Designing a nanobody against FAM72

The target was protein FAM72: MRPHFRSKVVCILNCLHCSSQVCKRGMKAILLADTNIELFSTDAPPFGVQLVYDDYLTRNCQCRIRDVACLGCGNVIGYHVTQPCGPCMDACNNGHFWMFHVTEVNSHERPSGQGKLLLLKS

The starting nanobody, numbered sequentially along its chain, was: QVQLVESGGGLVQAEGSLRLSCLVSGDSFDYASLGWYRQAPGKQREFVARISSSGSTNYADSVRGRFTISKDNSKKTLYLQMGSLQPEDTAVYYCRLLGIGLYWGQGTQVTVSS

Co-folded model of the target and the binder:
């Protein structure tokens, strides 16, 4: 099975609503359960956000998620998978449990850091 | 695939009331967290109220006690009952679906005159 090379590009993400930086390690992704949903994903808790409200089940795969809001303005801009379901754990999962919607952030490619990030993570 | 259509906005006197409605098309309503946001002229869009799929509610401090969010699952409709309206509540109000997909309505204008 060939690796997917698009995950090598790392972006800085800013909230579309208030321009606050919300993530330094956003990587473009498409939700497999619904390919019309485009996301940026990241593998560690991003700095400029907070989890809000209680977790709840998704309708697509029985994962539990919590809404992720921008610390600068409080708008929900993504979600965090708090409890992945069995099928999602068995599927090809790159360990990224923090998601930002492409429609809620502005992205800018980071200069010169892309290869180094792939080498440091499992 | 998901569409949100707001209605019920308009011009109202201070201390008056309005009820906003948001019809949600598609099969997401029963499992979604739903919310109302607003944007006043020259200000950032801000959170107003949210209702979870299980019925848990949250409100911005500025509207607590004056606004009530509710929903009707059979009609696939989200509501915002706004009472004791003040000029500061003047804004475009947006319905929002939250979850693995995030969707906005087109907005409905609420104008509160003094």
């Amino acid at each position: 099975m060939r690796p997917h090379f698009r995950s090598k590009v790392v972006c800085i993400l800013n909230c579309l609503h208030c321009s606050s930086q919300v993530c330094k390690r956003g990587m473009k992704a498409i939700l497999l359960a619904d390919t019309n949903i485009e996301l940026f994903s990241t593998d560690a808790p991003p700095f400029g956000v907070q989890l809000v409200y209680d977790d709840y089940l998704t309708r697509n795969c029985q994962c539990r998620i919590r809404d992720v809001a921008c610390l600068g303005c409080g708008n929900v801009i993504g979600y965090h998978v708090t409890q992945p379901c069995g099928p999602c754990m068995d599927a090809c999962n790159n360990g990224h449990f923090w998601m930002f919607h492409v429609t809620e952030v502005n992205s800018h490619e980071r200069p010169s850091g892309q290869g180094k990030l792939l080498l440091l993570k499992s | 695939q998901v569409q949100l259509v707001e209605s019920g906005g308009g011009l109202v006197q201070a201390e008056g009331s309005l009820r906003l409605s948001c019809l949600v098309s598609g099969d997401s309503f029963d499992y979604a967290s739903l919310g109302w946001y607003r944007q006043a002229p020259g200000k950032q869009r801000e959170f107003v109220a949210r209702i979870s799929s299980s019925g848990s509610t949250n409100y911005a401090d500025s509207v607590r006690g004056r606004f009530t969010i509710s929903k009707d699952n059979s009609k696939k409709t989200l509501y915002l009952q706004m009472g004791s309206l003040q000029p500061e509540d003047t804004a475009v109000y947006y319905c929002r679906l939250l979850g693995i997909g995030l969707y906005w309505g087109q907005g409905t204008q609420v104008t509160v005159s003094s």

All structures and binding changes described here came from a computational model, and none were observed in an experiment.

We began with two replacements in the nanobody, S33T in CDR1 and S56D in CDR2. S33 had only brushed the target's Y56 and D67, and S56 had no lasting contact. The pair was predicted to impair binding severely, and the model could not place the variant reliably. The original contacts offered little explanation, and we kept the starting design as the parent, the best so far.

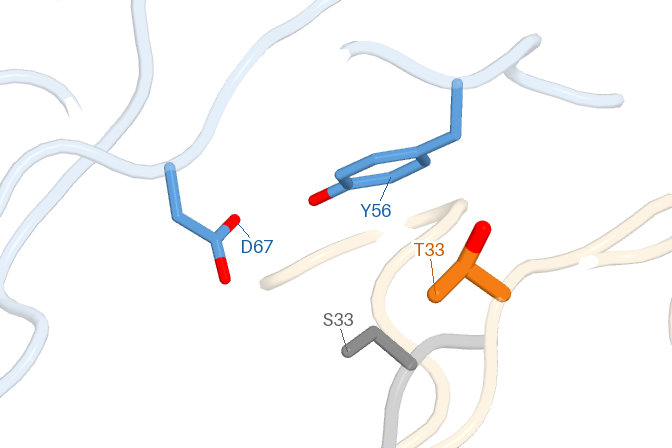
S33T near the target's Y56 and D67, with the old side chain in gray, the new one in orange and target residues in blue. Only one of the repeated predictions is pictured each time, with dashes for its possible hydrogen bonds; a bond that most other predictions lack is treated as absent in the text.

Round two combined S33N with R50H in CDR2 and R96H in CDR3. S33 grazed the target, while R50 rested against the target's Y53. R96 hydrogen-bonded to the backbone of the target's V76 and formed a salt bridge with its E104. Predicted affinity was far lower, with no dependable pose. Histidine is shorter than arginine and mostly uncharged, so it may have failed to sustain those interactions.

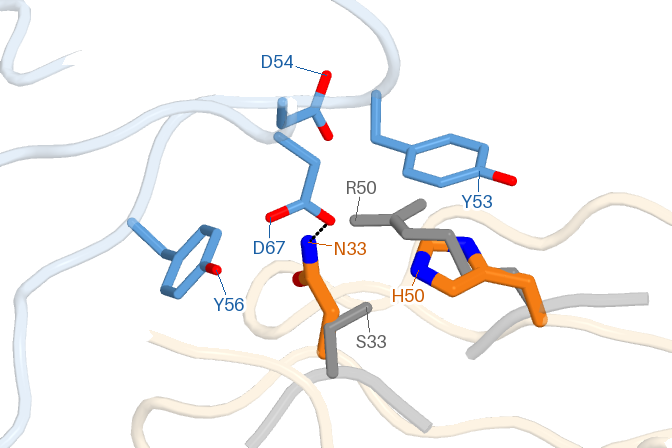
S33N and R50H with the target's Y53, D54, Y56 and D67.

Next came S28L and A32G, both in CDR1. S28 had hydrogen-bonded to the target's R59, whereas A32 had no steady partner. This variant was greatly inferior by the score, and its position was uncertain. A leucine side chain cannot accept a hydrogen bond, which might have mattered beside an arginine.

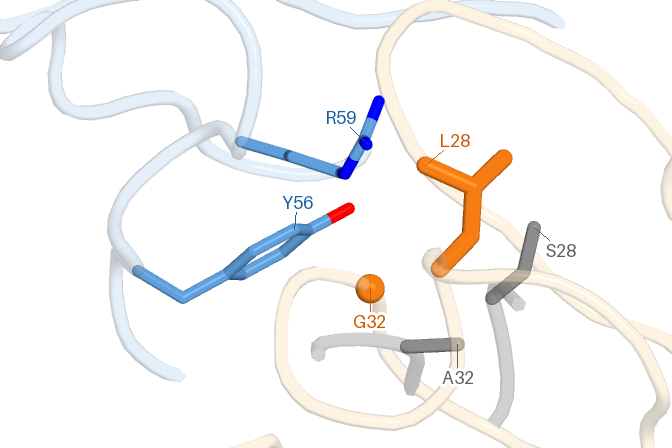
S28L and A32G with the target's Y56 and R59.

In round four, R50W accompanied G101T and L102K in CDR3. R50 lay against the target's Y53, G101 skimmed its I37 and H101, and L102 packed against its V76, I77, H101 and E104. The combination was predicted to be strongly deleterious. No reliable complex emerged, perhaps because of the added bulk or the charge placed against a partly hydrophobic patch.

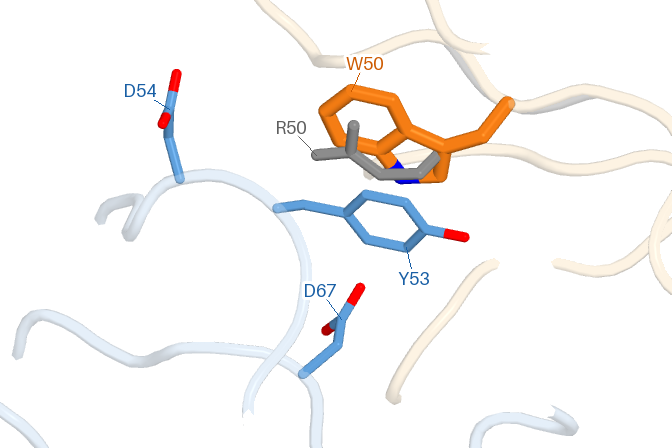
R50W, overlaid on the parent's pose, with the target's Y53, D54 and D67.

Round five paired D27E in CDR1 with R50K. D27 just reached the target's R59, and R50 leaned on its Y53. The pair was expected to reduce affinity sharply, and the binding mode was unresolved. Both replacements preserved charge, so side-chain length or shape probably mattered too.

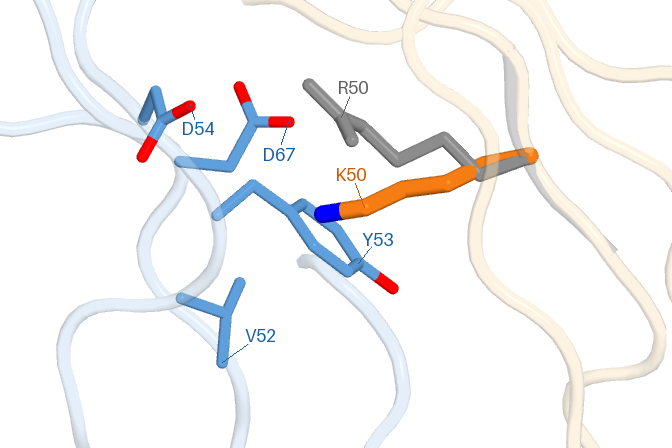
R50K, superimposed on the parent's pose, with the target's V52, Y53, D54 and D67.

We then came to D27M, R50S and R96S. These altered the light touch on the target's R59, the packing on its Y53, and the bonds to its V76 and E104, respectively. Predicted affinity fell a long way, and the model found no convincing placement. Serine could hardly span the distance an arginine had, although three simultaneous changes left the cause open.

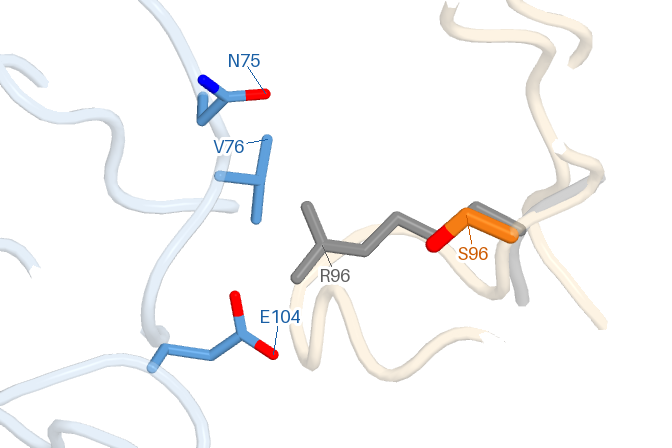
R96S, laid over the parent's pose, with the target's N75, V76 and E104.

Round seven brought S28E, A32G and, in CDR3, L98I. S28 had its hydrogen bond to the target's R59, A32 lacked a regular contact, and L98 sat against the target's V76. The trio was predicted to improve binding and became the parent. E28 packed against R59 and formed a salt bridge with it, G32 brushed the target's Y56, and I98 stayed on V76. Charge pairing was a plausible contributor, though no replacement was isolated. Evidently glycine at 32 could be accommodated, which cast more suspicion on S28L in round three.

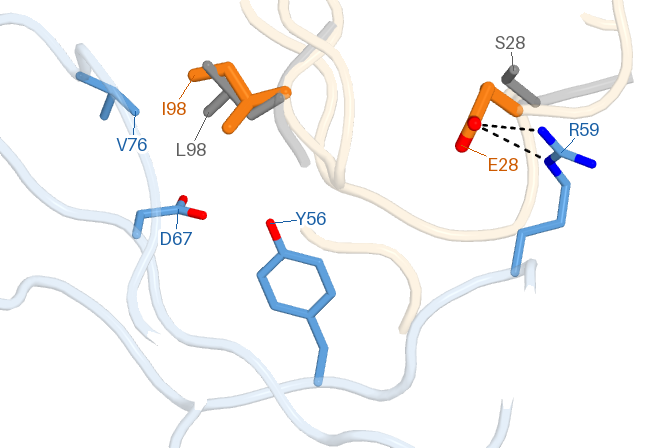
L98I and S28E with the target's Y56, R59, D67 and V76.

Round eight joined N58D in CDR2 with L102V. N58 had packed against the target's Y53, and L102 against its V76, I77, H101 and E104. This design was far superior by the score, so both replacements were carried forward. D58 kept the packing and added a hydrogen bond to Y53, as suits a carboxylate beside a tyrosine. The smaller V102 retained only H101 and E104.

Contacts shifted elsewhere too. The nanobody's Y31 gained packing on the target's L57, while S33 and framework Y37 gained hydrogen bonds to the target's D67 and N75, respectively. R50 lost its packing on Y53, and the binder's I100 lost a backbone hydrogen bond to H101. The nanobody may have settled into a closer overall fit, for which neither replacement could take sole credit.

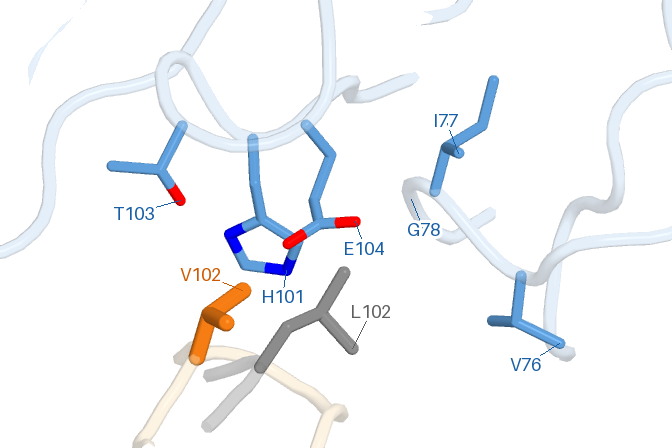
L102V with the target's V76, I77, G78, H101, T103 and E104.

Round nine turned to the CDR3 glycines, with G99F and G101L. The backbone of G99 hydrogen-bonded to the target's H101, and G101 lightly touched its I37 and H101. The change was predicted to be highly deleterious, leaving no trustworthy pose. Large side chains may have crowded the loop or prevented a backbone shape that glycine allowed.

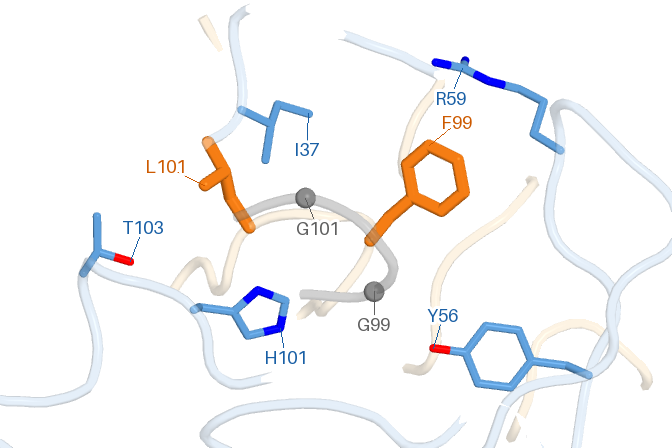
G99F and G101L with the target's I37, Y56, R59, H101 and T103.

D58G and I98V followed. In the parent, D58 both bonded to and packed against the target's Y53, and I98 now lay against its V76, I77 and H101. Together they were expected to reduce affinity greatly. G58 had no persistent contact, and V98 reached only V76. Trimming both side chains probably loosened two separate parts of the interface.

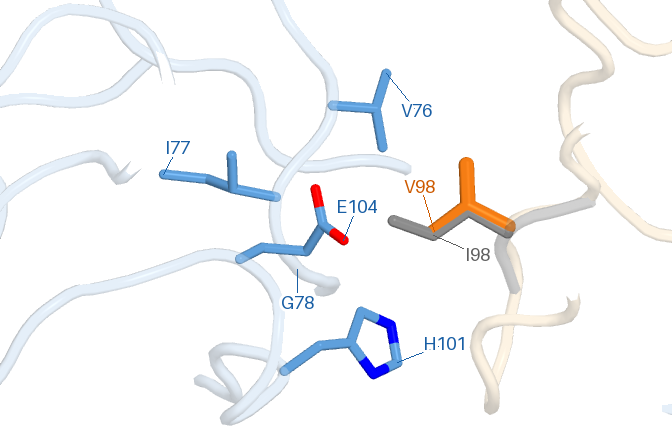
I98V with the target's V76, I77, G78, H101 and E104.

Round eleven made a single replacement, E28D, at the salt bridge to the target's R59. It was predicted to be neutral, and we kept E28. The shorter aspartate still formed the bridge, although the binder's V102 lost its packing on the target's E104. At position 28, charge seemed more important than exact length.

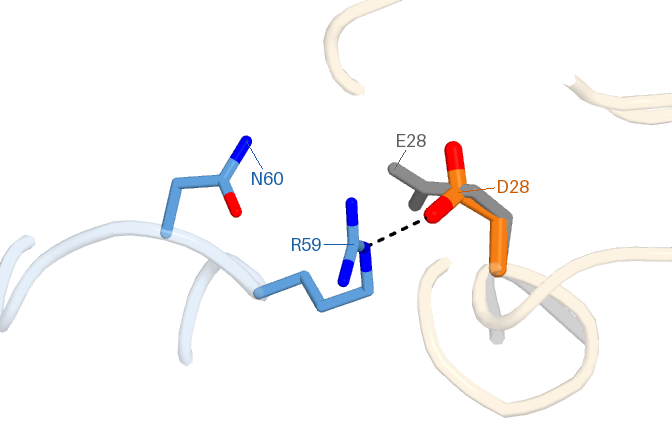
E28D with the target's R59 and N60.

Round twelve tested G99E, at the glycine whose backbone bonded to the target's H101. Predicted affinity was much lower, and the model could not settle on a complex. Here the loss belonged to a single replacement. Together with round nine, it suggested that this position needed glycine's small size or backbone freedom.

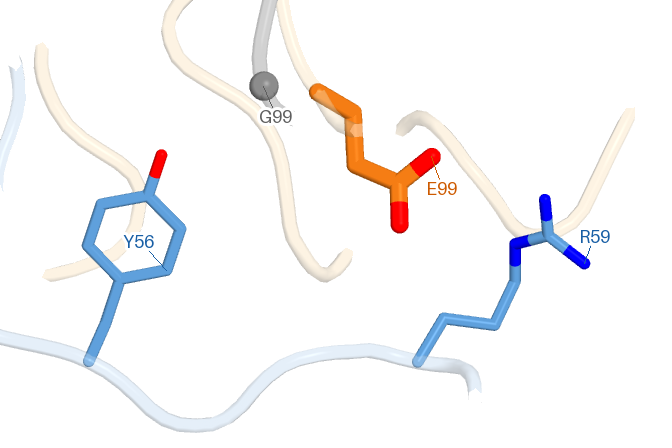
G99E with the target's Y56 and R59.

The next replacement was S53P in CDR2, where the serine had only grazed the target's Y56. It was expected to enhance affinity, and this variant became the parent. P53 packed against Y56, while the binder's V102 gave up its contact with the target's E104. Proline's ring probably offered the tyrosine a better nonpolar surface, and it may also have steadied the loop.

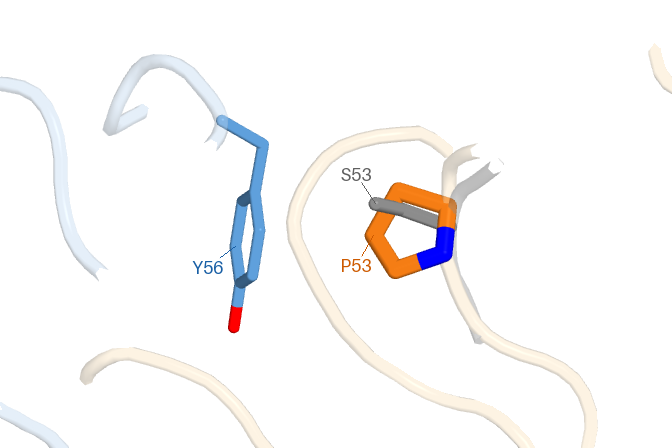
S53P with the target's Y56.

Round fourteen combined Y31W in CDR1 with S52Y and S54L in CDR2. Y31 lay along the target's L57, T58 and R59, S52 rested on its Y53, and S54 skimmed its D54. The set was predicted to impair binding heavily, with no reliable placement. All three side chains grew, so crowding was a reasonable guess.

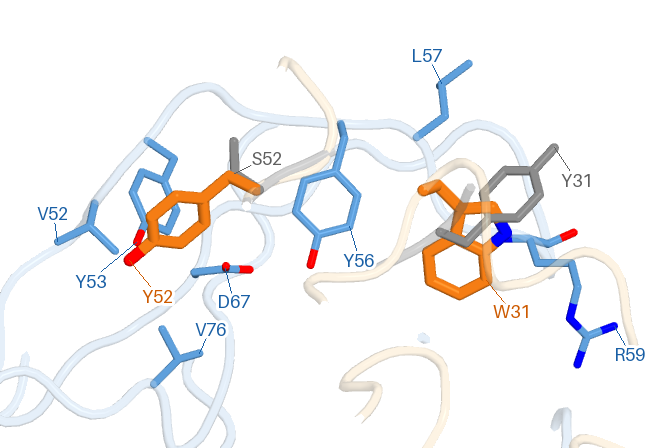
Y31W and S52Y, overlaid on the parent's pose, with the target's V52, Y53, Y56, L57, R59, D67 and V76.

Then came I100V in CDR3, where isoleucine packed against the target's L31, T58 and Y79. Predicted affinity was essentially unchanged, and the parent stayed. Valine reached the same partners, so this largely hydrophobic patch appeared to accept either branched side chain.

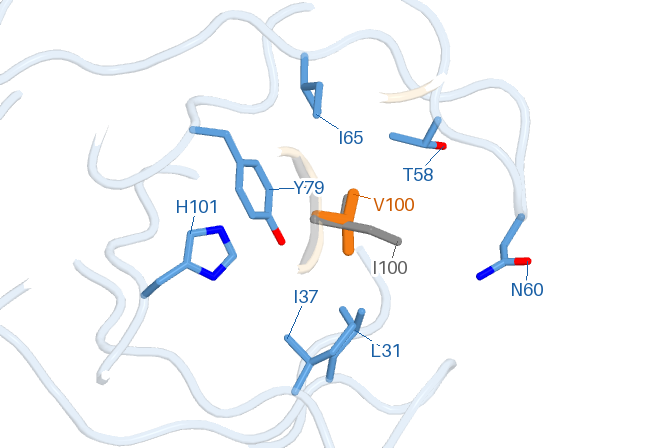
I100V with the target's L31, I37, T58, N60, I65, Y79 and H101.

Round sixteen tried Y31K, replacing the tyrosine that covered the target's L57, T58 and R59. The variant was inferior by the score and was set aside. K31 kept only the contact with R59. Lysine probably lacked the breadth of the ring, and it also put a positive charge beside that arginine.

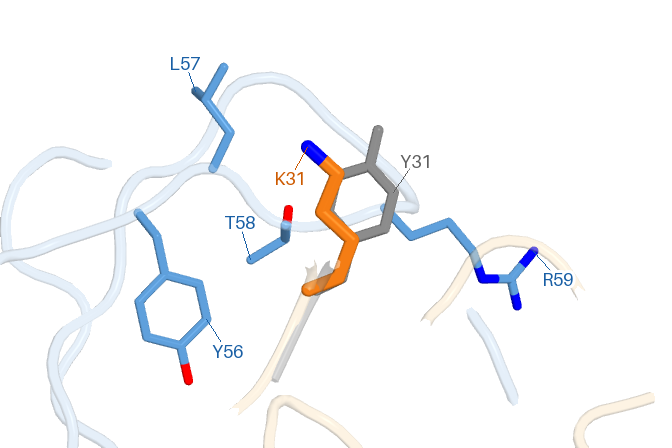
Y31K with the target's Y56, L57, T58 and R59.

In round seventeen the replacements were G32A, S33L and S54R. G32 and S54 lightly touched the target's Y56 and D54, respectively, and S33 hydrogen-bonded to its D67. They were predicted to be very deleterious, and the pose was uncertain. Leucine could not have kept the serine's hydrogen bond. Threonine and asparagine had also appeared here in poorly ranked variants, hinting at limited room, but position 33 was never changed alone.

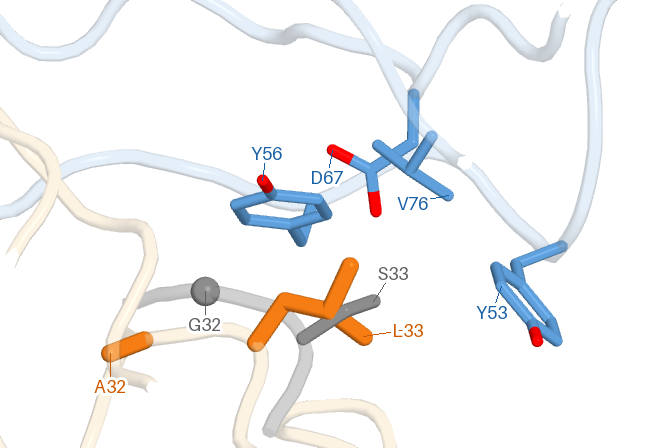
S33L and G32A with the target's Y53, Y56, D67 and V76.

Round eighteen brought together R50K, S56T and I100P. By now R50 hydrogen-bonded to the target's Y53 and the backbone of its G74, and packed against its V76. S56 rested on Y53, and I100 on the target's L31, T58 and Y79. Predicted affinity dropped steeply.

K50 packed against Y53 and V76 and gained a salt bridge to the target's D67, but lost arginine's hydrogen bonds. T56 stayed on Y53. P100 kept Y79 but exchanged L31 and T58 for the target's I65, and the binder's Y31 lost the target's L57. The new salt bridge apparently could not offset the lost bonds and altered packing.

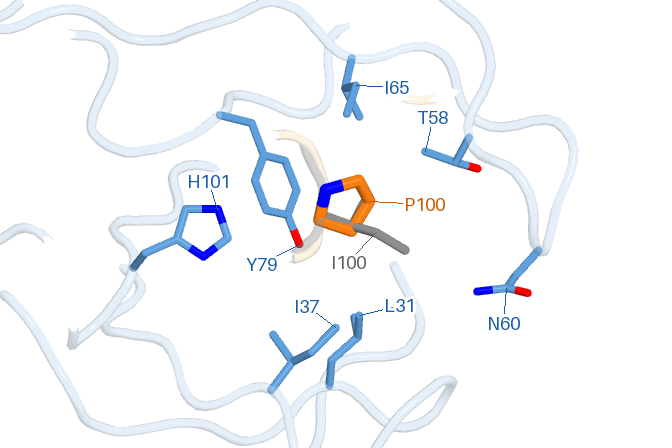
I100P with the target's L31, I37, T58, N60, I65, Y79 and H101.

The best design overall was therefore the one from round thirteen, carrying S28E, A32G, S53P, N58D, L98I and L102V. Its interface was modelled with confidence, and its predicted affinity was far higher than at the start.

Its sequence was: QVQLVESGGGLVQAEGSLRLSCLVSGDEFDYGSLGWYRQAPGKQREFVARISPSGSTDYADSVRGRFTISKDNSKKTLYLQMGSLQPEDTAVYYCRLIGIGVYWGQGTQVTVSS

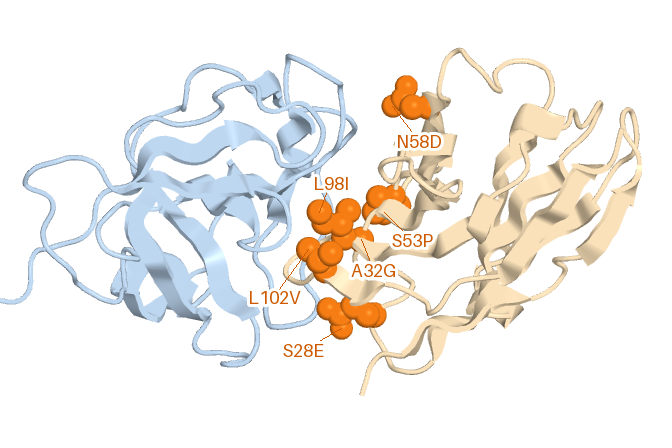
The final complex, with the target in pale blue, the nanobody in pale orange and the side chains that differ from the start as orange spheres.

So what did this target want from a binder? In CDR1, the predictions favored either acidic residue at 28 for the target's R59, tyrosine at 31 along its L57 to R59, and a small serine at 33 for its D67. In CDR2, they favored proline at 53 against the target's Y56, with R50, S52, S56 and D58 gathered around its Y53. Framework Y37 added a hydrogen bond to the target's N75.

In CDR3, they favored R96 for the target's V76 backbone and E104, isoleucine at 98 against its V76, I77 and H101, and glycine at 99 and valine at 102 beside that histidine. Either isoleucine or valine at 100 suited the target's L31, T58 and Y79.

The clearest things to avoid, by these predictions, were glutamate at 99 and lysine at 31. Replacing R50 or R96, enlarging S33, G101 or the CDR2 serines at 52 and 54, and trimming D58 and I98 also looked unfavorable, though that evidence came only from combined replacements.